Scientist: The target is UPF0102 protein CLV25_10525 from Rikenellaceae, and the site is awkward. One helix offers leucines beside charged lysine, glutamate and arginine, and next to it lies a polar, histidine-bearing strand and loop. A binder has to bury grease without stranding charge. What are we starting from?

Colleague: An antibody Fv. Every structure and every binding effect we discuss is computed, not measured in a lab, so whether any of these designs really binds is unknown. Numbering is sequential along each chain.

Target: MNELGAKGEELAILYLRTNGFKVLFTNWRYGHKEVDIIAEKNNVLHFVEVKARSQFYLDEPKLAVVRKKQNNIIIAADAFMQQRNDGREASFDIVSIVFYKNHHELEFIENAFEPNF

Starting design, VH and VL: VH: EVQLVESGGGLVQPGGSLRLSCVASGLTFSDSIDSWVRQAPGKGLEWVSAIIGKATLTYYSDSVKGRFTISRDSSMNTLYLQMDSLRVEDTAVYFCARLGLKEDENGQTLAIFLEYWGQGTLVTVSS VL: QSVVTQPPSVSAAPGQKVTISCSGGSFSSFGGGISWYQQLPGTAPKLLIYDNNKRPSGIPDRFSGSKSGTSATLDITGLQTGDEADYYCGTFELNFISTVFGGGTKLTVL

Co-folded model of the target and the binder:
């Protein structure tokens, strides 16, 4: 998964840069929490999770595990913005990549999840 | 200043193999996007294969997948195309090319294009 | 998997202007912009235009490009006999890390 994740991140960065995003940080950490990509576009901060898998992946993680990871990203994003006194709007995005033998398919989902109060 | 020089072309029978090399000066083949493009006699340009990143991702056109293998050796500053199971329709001049990536002045968009081209090496597949 | 279409040939007299079109259905501005390549007889292609309308160093301003929607054009003004060549448009497709070329346009200067 580290190798596949690294390949996915490389492609996500290329996608974002060709789509008008400025990549600010990769693998930004807050304690044990991590944001894969922090980018900006049109004065909005984008906190991007990269999901990379092979075409032979049969099952998705349970919803509780997905929600926990999303909450960790939200906590890290809040810390990022507070540390910088940054009042910009935040968007929490997903880049989903499926690797096939000779190509990949990339889906970009803006505002894929939102903070809960 | 930048120069790409292909070699390894020649005459080969159908079913045969060749390995093309592209040696660079003024740039390196280590963490970039590089490709092979071919042109059959009297025909247009056809993308063949590309390699991206630290040589961990490789891509092929449908016409060559399973038969051709792109690779590079950063210590020799060389891009390769191993061509196996050659067919008459693989007859072409083969160019190696470096993709350029350039941001606009505001850093907001990334342009992608074939910035540098070699002179080409001819592959003829004939019985 | 995009198909990119160019007219197979165009011609004009020295000093005139010619326009070469390039269109593709679903290829979009998301592919790093449109590029144009000149291939003089017996030579390798050379980058002429990148990012729709930008010229690399050494390309004279009588070559210009533009893009509107899924269509792009290369304009060549003040035609010279040395401009007689094949011209290709290209765009980048992220899913295959590939360049998709138009079929090429042969320019004849009469």

Colleague: In the starting model, VH L57 in CDR-H2 sits against target K7, L11 and F99, and VH Y59 covers H103 and H104. CDR-H3 meets R17 and T18 through L110, with E103 forming a salt bridge to R17. From VL, CDR-L3 supplies L94 against L14, F96 against H103 and I97 against H104.

Scientist: Trial 1 changes two CDR-H3 residues. Can I order VH L110N/I112S without worrying about losing binding?

Colleague: No, predicted binding drops sharply, so the working design stays as it was. L110 packed against R17 and T18, and I112 against T18. With N110 and S112 the model finds no placement it trusts. Swapping two greasy side chains for small polar ones probably costs nonpolar contact, though the pair can't be separated.

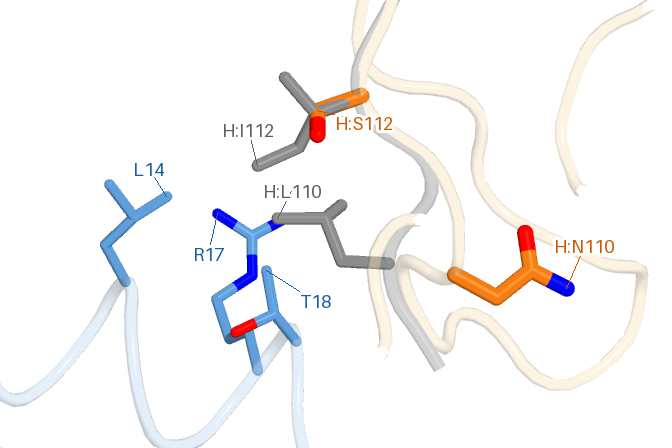
VH L110N/I112S near target L14, R17 and T18, laid onto the earlier design's pose: old side chains gray, new ones orange, target residues blue. Each close-up shows one of several predicted models, with close polar atoms joined by dashes; some don't hold up in repeat predictions, and the text doesn't count them.

Scientist: Trial 2 is in CDR-H2. Does VH T56E make the binder stick better to the target?

Colleague: No, predicted binding stays roughly where it was, and the working design is kept. T56 only grazed K7, and E56 makes no lasting contact with the target. Glutamate could in principle attract that lysine, but the model shows no such pairing. There was probably little here to lose.

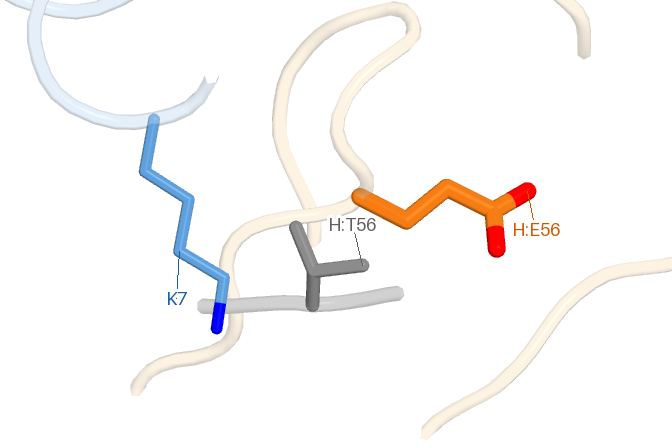
VH T56E near target K7.

Scientist: Trial 3 joins the two chains: VH L110R in CDR-H3 with VL L94V in CDR-L3. Is binding preserved, improved or reduced?

Colleague: Reduced, and by a lot, in the prediction; the working design doesn't move. L110 lay on R17 and T18, while L94 packed on L14 and its backbone hydrogen-bonded to H104. Neither new residue gets a reliable position. Arginine brings positive charge towards R17, which is likely unfavorable, but L94V could share the blame.

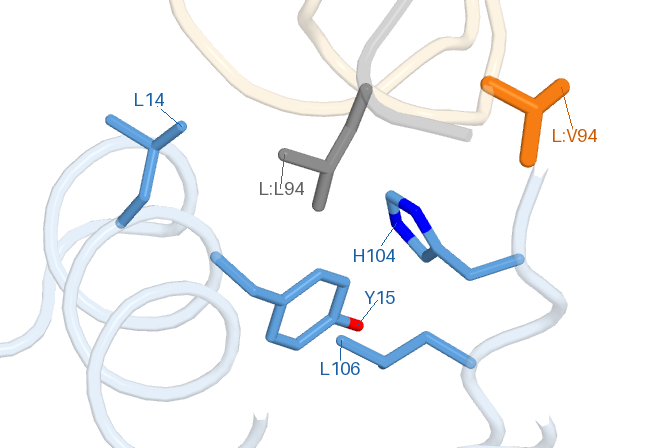
VL L94V near target L14, Y15, H104 and L106, laid onto the earlier design's pose.

Scientist: Trial 4 puts a tyrosine in each chain's third CDR, VH I112Y/VL F92Y. Does that leave binding unchanged?

Colleague: No, predicted binding goes down steeply, and the working design carries on without the pair. I112 packed on T18, and F92 made only a glancing contact with L14. The variant's interface can't be modelled with confidence. Tyrosine is bulkier and more polar than isoleucine, so it may fit poorly by T18, but the mutations weren't tried apart.

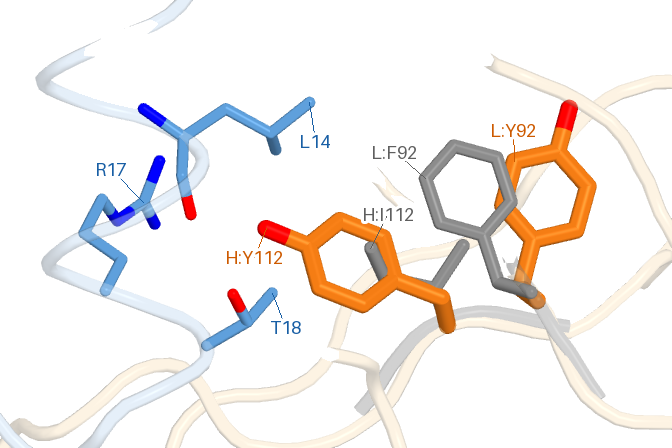
VH I112Y/VL F92Y near target L14, R17 and T18, laid onto the earlier design's pose.

Scientist: Trial 5 is a single mutation in CDR-L3. How would you rate VL I97R?

Colleague: Harmful, most likely: the predicted loss is large, and the working design is unchanged. I97 packed on H104, and for R97 no dependable pose emerges. With only one mutation, the loss belongs to it. A long, charged side chain probably can't replace a compact greasy one here.

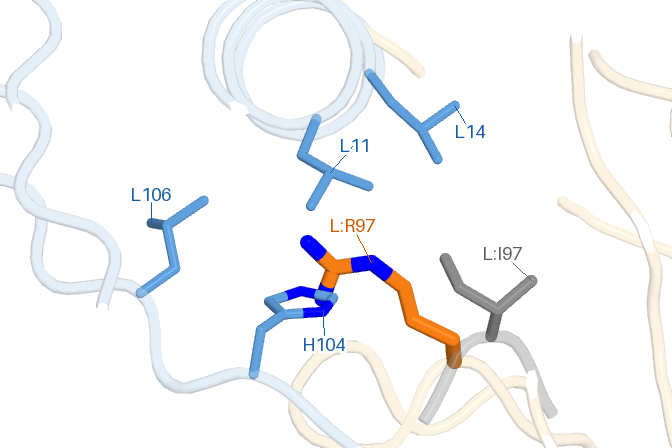
VL I97R near target L11, L14, H104 and L106, laid onto the earlier design's pose.

Scientist: Trial 6 pairs VH A55S in CDR-H2 with VH T109G in CDR-H3. What's the binding verdict?

Colleague: Favorable: binding is predicted to be plainly stronger, so S55 and G109 join the working design. A55 had no steady contact. S55 packs on K7 and hydrogen-bonds to E10 through both its backbone and its side chain. G109, like T109, makes only light contact around R17 and G20, and neighboring Q108 loses its backbone bond to G20. Serine's added polar group is the likelier source of the gain, but the pair was tested only together.

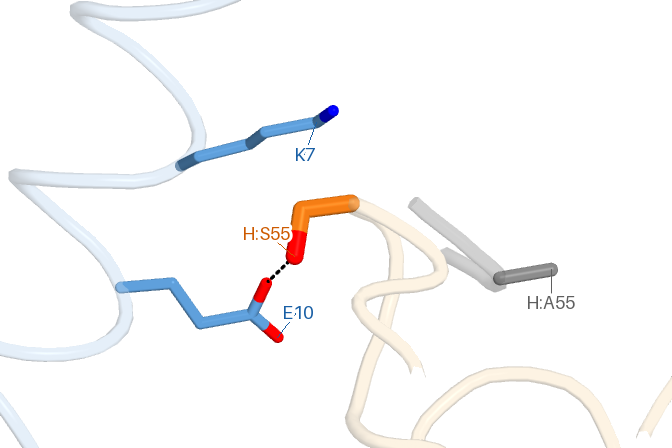
VH A55S near target K7 and E10, with the old binder laid onto the new pose.

Scientist: Trial 7 goes to the leucine in CDR-H2. Can I order VH L57P without worrying about losing binding?

Colleague: No, a large drop is predicted, and the working design stands. L57 covers K7, L11 and F99, and P57 leaves the model without a credible interface. Proline is smaller and its ring stiffens the backbone, so it probably can't fill the same greasy role.

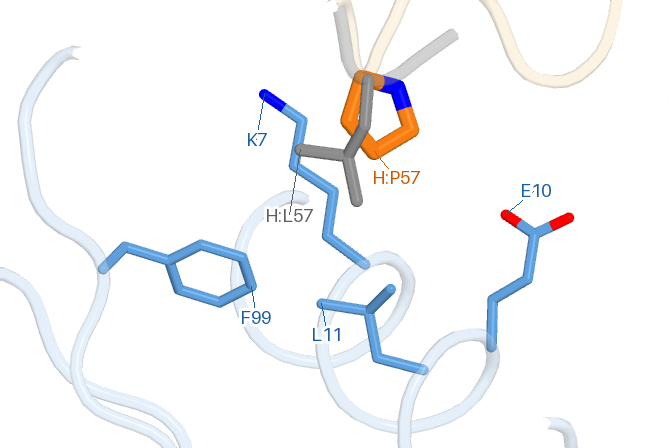
VH L57P near target K7, E10, L11 and F99, laid onto the earlier design's pose.

Scientist: Trial 8 revisits position 55 and adds a CDR-H3 change: VH S55E/L101Y. Does it make the binder stick better?

Colleague: No, it makes predicted binding much worse, and S55 and L101 stay. S55 was touching K7 and hydrogen-bonding to E10; L101 merely brushed R17. Both replacements lack a trustworthy pose. Glutamate puts negative charge near E10, where repulsion is plausible, but L101Y may contribute too.

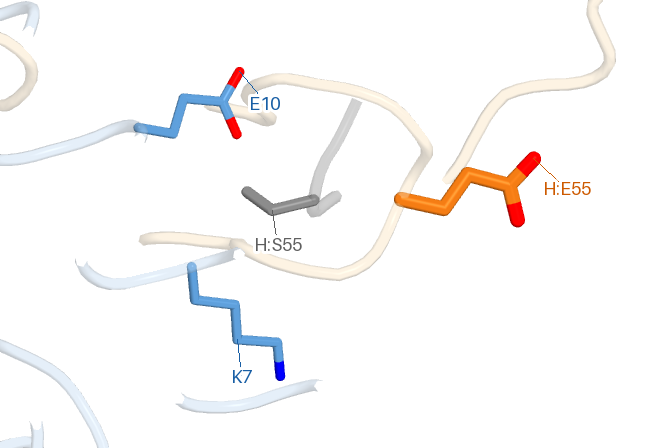
VH S55E near target K7 and E10, laid onto the earlier design's pose.

Scientist: Trial 9 is VH D31H in CDR-H1 with VL F96T in CDR-L3. Is binding preserved, improved or reduced?

Colleague: Preserved, according to the prediction, and the working design isn't replaced. D31 had a faint contact with E10 that H31 loses. F96 packed on H103, whereas the smaller T96 only skims H103 and H104. VL L94 now also packs on Y15, which may offset some of that loss.

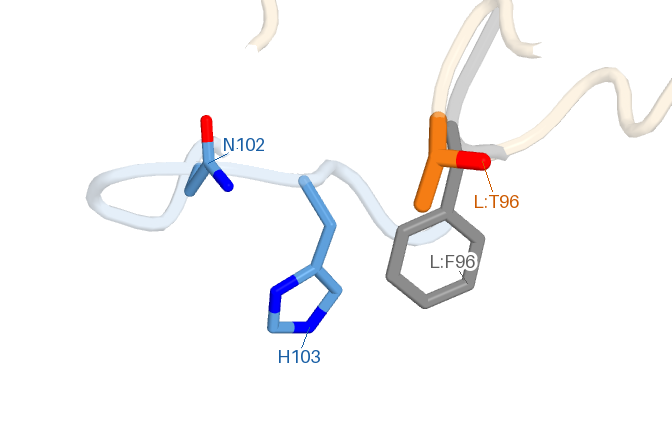
VL F96T near target N102 and H103.

Scientist: Trial 10 is a single change in CDR-H2, VH I52M. Does it leave binding unchanged?

Colleague: No, predicted binding goes up, a plain gain, and M52 enters the working design. I52 lightly touched E10, L11 and L14; M52 packs firmly on all three. Methionine is longer and still nonpolar, so it probably reaches the leucines better. This gain belongs to one mutation.

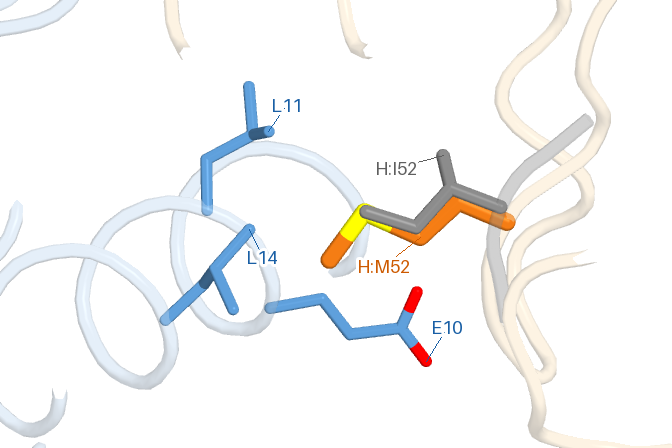
VH I52M near target E10, L11 and L14.

Scientist: Trial 11 returns to CDR-L3 with VL I97V. How do you rate it?

Colleague: Neutral, most likely, so I97 remains. In the current model I97 packs on L11 and H104, and V97 touches the same two residues more lightly. Valine is slightly smaller but equally greasy, which may be why the predicted cost is negligible.

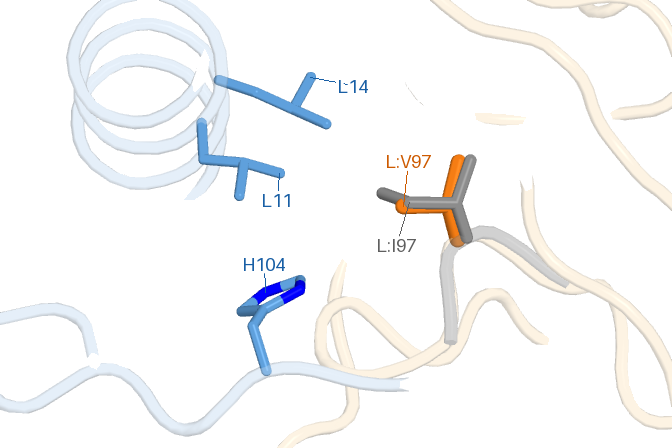
VL I97V near target L11, L14 and H104.

Scientist: Trial 12 combines VH L110V in CDR-H3 with VL F96R in CDR-L3. The verdict?

Colleague: Indifferent: no real change is predicted, and neither mutation is carried forward. L110 packs on R17 and T18; V110 keeps R17, adds a backbone bond to it and gives up T18. R96 packs on H103 just as F96 did. Valine stays nonpolar, which probably helps it pass, although one mutation could be masking the other.

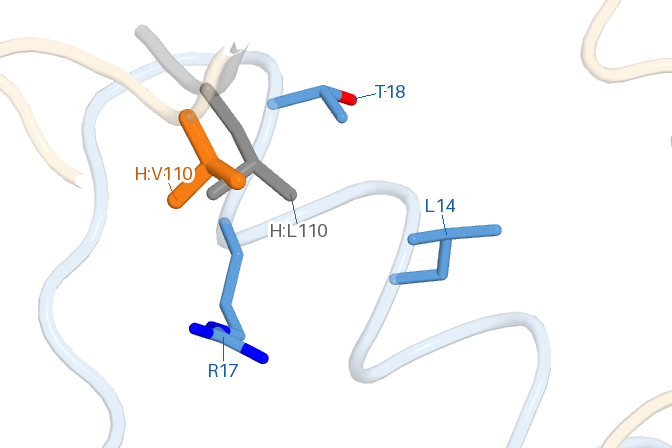
VH L110V near target L14, R17 and T18.

Scientist: Trial 13 is VH G53F in CDR-H2 with VH L110M in CDR-H3. Can I order that without worrying about losing binding?

Colleague: No, binding is predicted to fall heavily, and the working design holds. Yet the contacts look healthy. F53 grazes E10 as G53 did, M110 still packs on R17 and T18 and gains a backbone bond to R17, and VL L94 picks up Y15. These contacts don't explain the loss, nor do they say which mutation causes it.

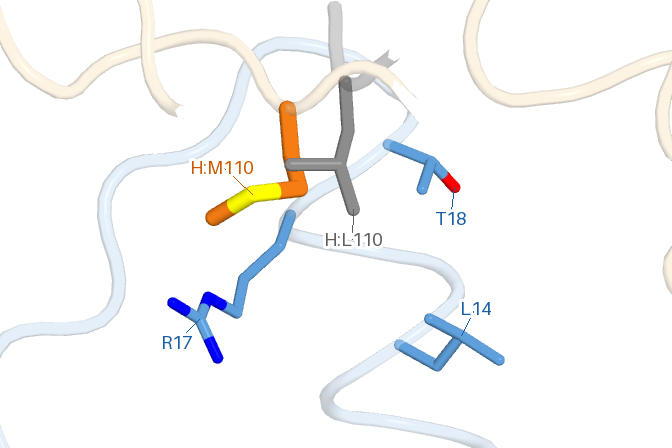
VH L110M near target L14, R17 and T18.

Scientist: Trial 14 is VH L57M/L110R, in CDR-H2 and CDR-H3. Does it make the binder stick better?

Colleague: No, predicted binding gets much worse, and both leucines stay. L57 covers K7, L11 and F99, and L110 covers R17 and T18. The model can't place either replacement convincingly. Positive charge brought towards R17 is again a plausible culprit, but L57M can't be cleared.

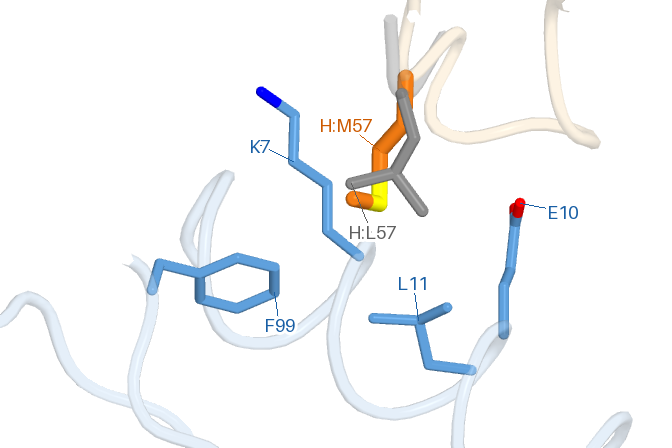
VH L57M near target K7, E10, L11 and F99.

Scientist: Trial 15 is all in VL: F30G in CDR-L1 and F96R in CDR-L3. Preserved, improved or reduced?

Colleague: Improved, by a plain margin in the prediction, so G30 and R96 enter the working design. Neither F30 nor G30 holds a steady contact, and R96 packs on H103 as F96 did. Elsewhere, L94 gains Y15 while I97 loses H104. That exchange doesn't clearly account for the gain, and the credit can't be divided.

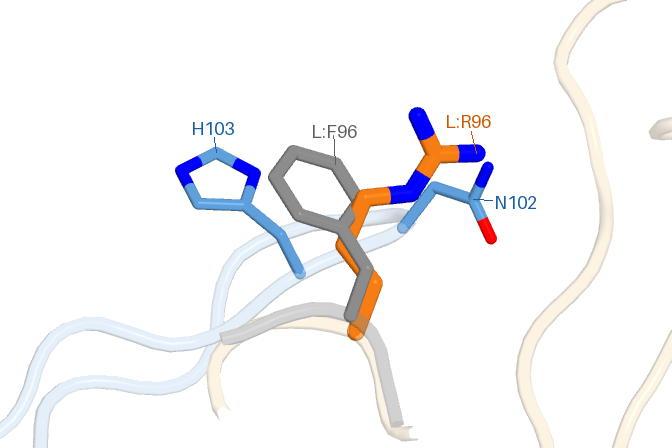
VL F96R near target N102 and H103.

Scientist: Trial 16 is VH L110D/I112V, both in CDR-H3. Does it leave binding unchanged?

Colleague: Yes, predicted binding is about the same, and the working design keeps L110 and I112. D110 packs on R17 and forms a salt bridge with it, but E103 loses its own. V112 grazes T18, where I112 also touched L14, and L101 now packs on L14. One acid seems to take over from the other, which may explain the even result.

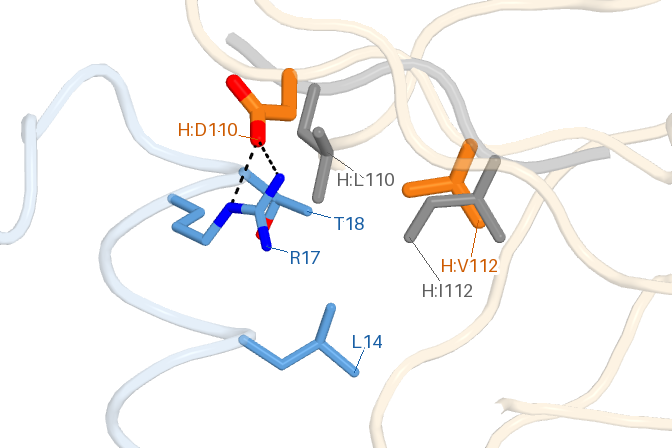
VH L110D/I112V near target L14, R17 and T18.

Scientist: So which design comes out on top?

Colleague: The one carrying VH I52M, A55S and T109G with VL F30G and F96R. Its predicted binding is far stronger than the starting design's, and its modelled interface is confident.

Best design, VH and VL: VH: EVQLVESGGGLVQPGGSLRLSCVASGLTFSDSIDSWVRQAPGKGLEWVSAIMGKSTLTYYSDSVKGRFTISRDSSMNTLYLQMDSLRVEDTAVYFCARLGLKEDENGQGLAIFLEYWGQGTLVTVSS VL: QSVVTQPPSVSAAPGQKVTISCSGGSFSSGGGGISWYQQLPGTAPKLLIYDNNKRPSGIPDRFSGSKSGTSATLDITGLQTGDEADYYCGTFELNRISTVFGGGTKLTVL

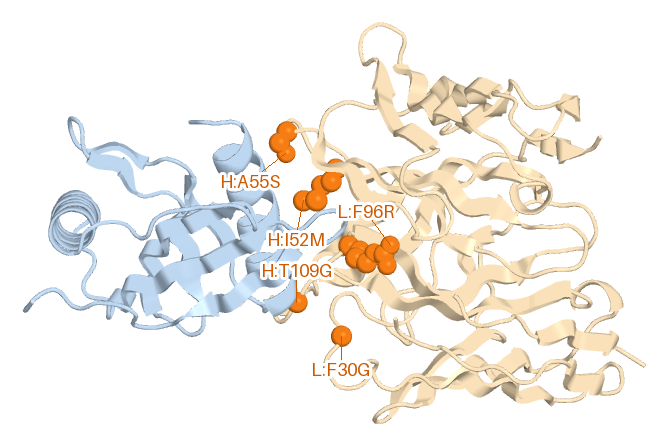
The whole final complex, target pale blue and binder pale orange, with side chains that differ from the start as orange spheres.

Scientist: What does this target want from a binder, then?

Colleague: The predictions favor grease over the helix's leucines. At VH 52, methionine beats isoleucine. At VH 57, keep leucine: proline fails alone, and methionine was tried only beside L110R. At VL 97, isoleucine or valine serves, and arginine should be avoided.

Around E10, a small polar residue suits VH 55. Serine arrived in a winning pair, glutamate in a losing one. Near R17, keep the acid at VH E103. VH 110 accepts leucine, and valine or aspartate in neutral pairs, but arginine sank with both partners it had. At VH 112, stay with isoleucine or perhaps valine, since serine and tyrosine appeared only in losing pairs.

Along the histidine strand, VH Y59 packs on H103 and H104 and hydrogen-bonds to H104, while the backbones of VL L94 and N95 also bond to H104. Y59 and N95 were never varied, so their value is inferred from contacts alone. VL 96 is forgiving: phenylalanine, threonine and arginine all pass, with arginine in the best design. VH 56 hardly matters. Be wary of bulk at VH 53, though that warning rests on one unexplained pair.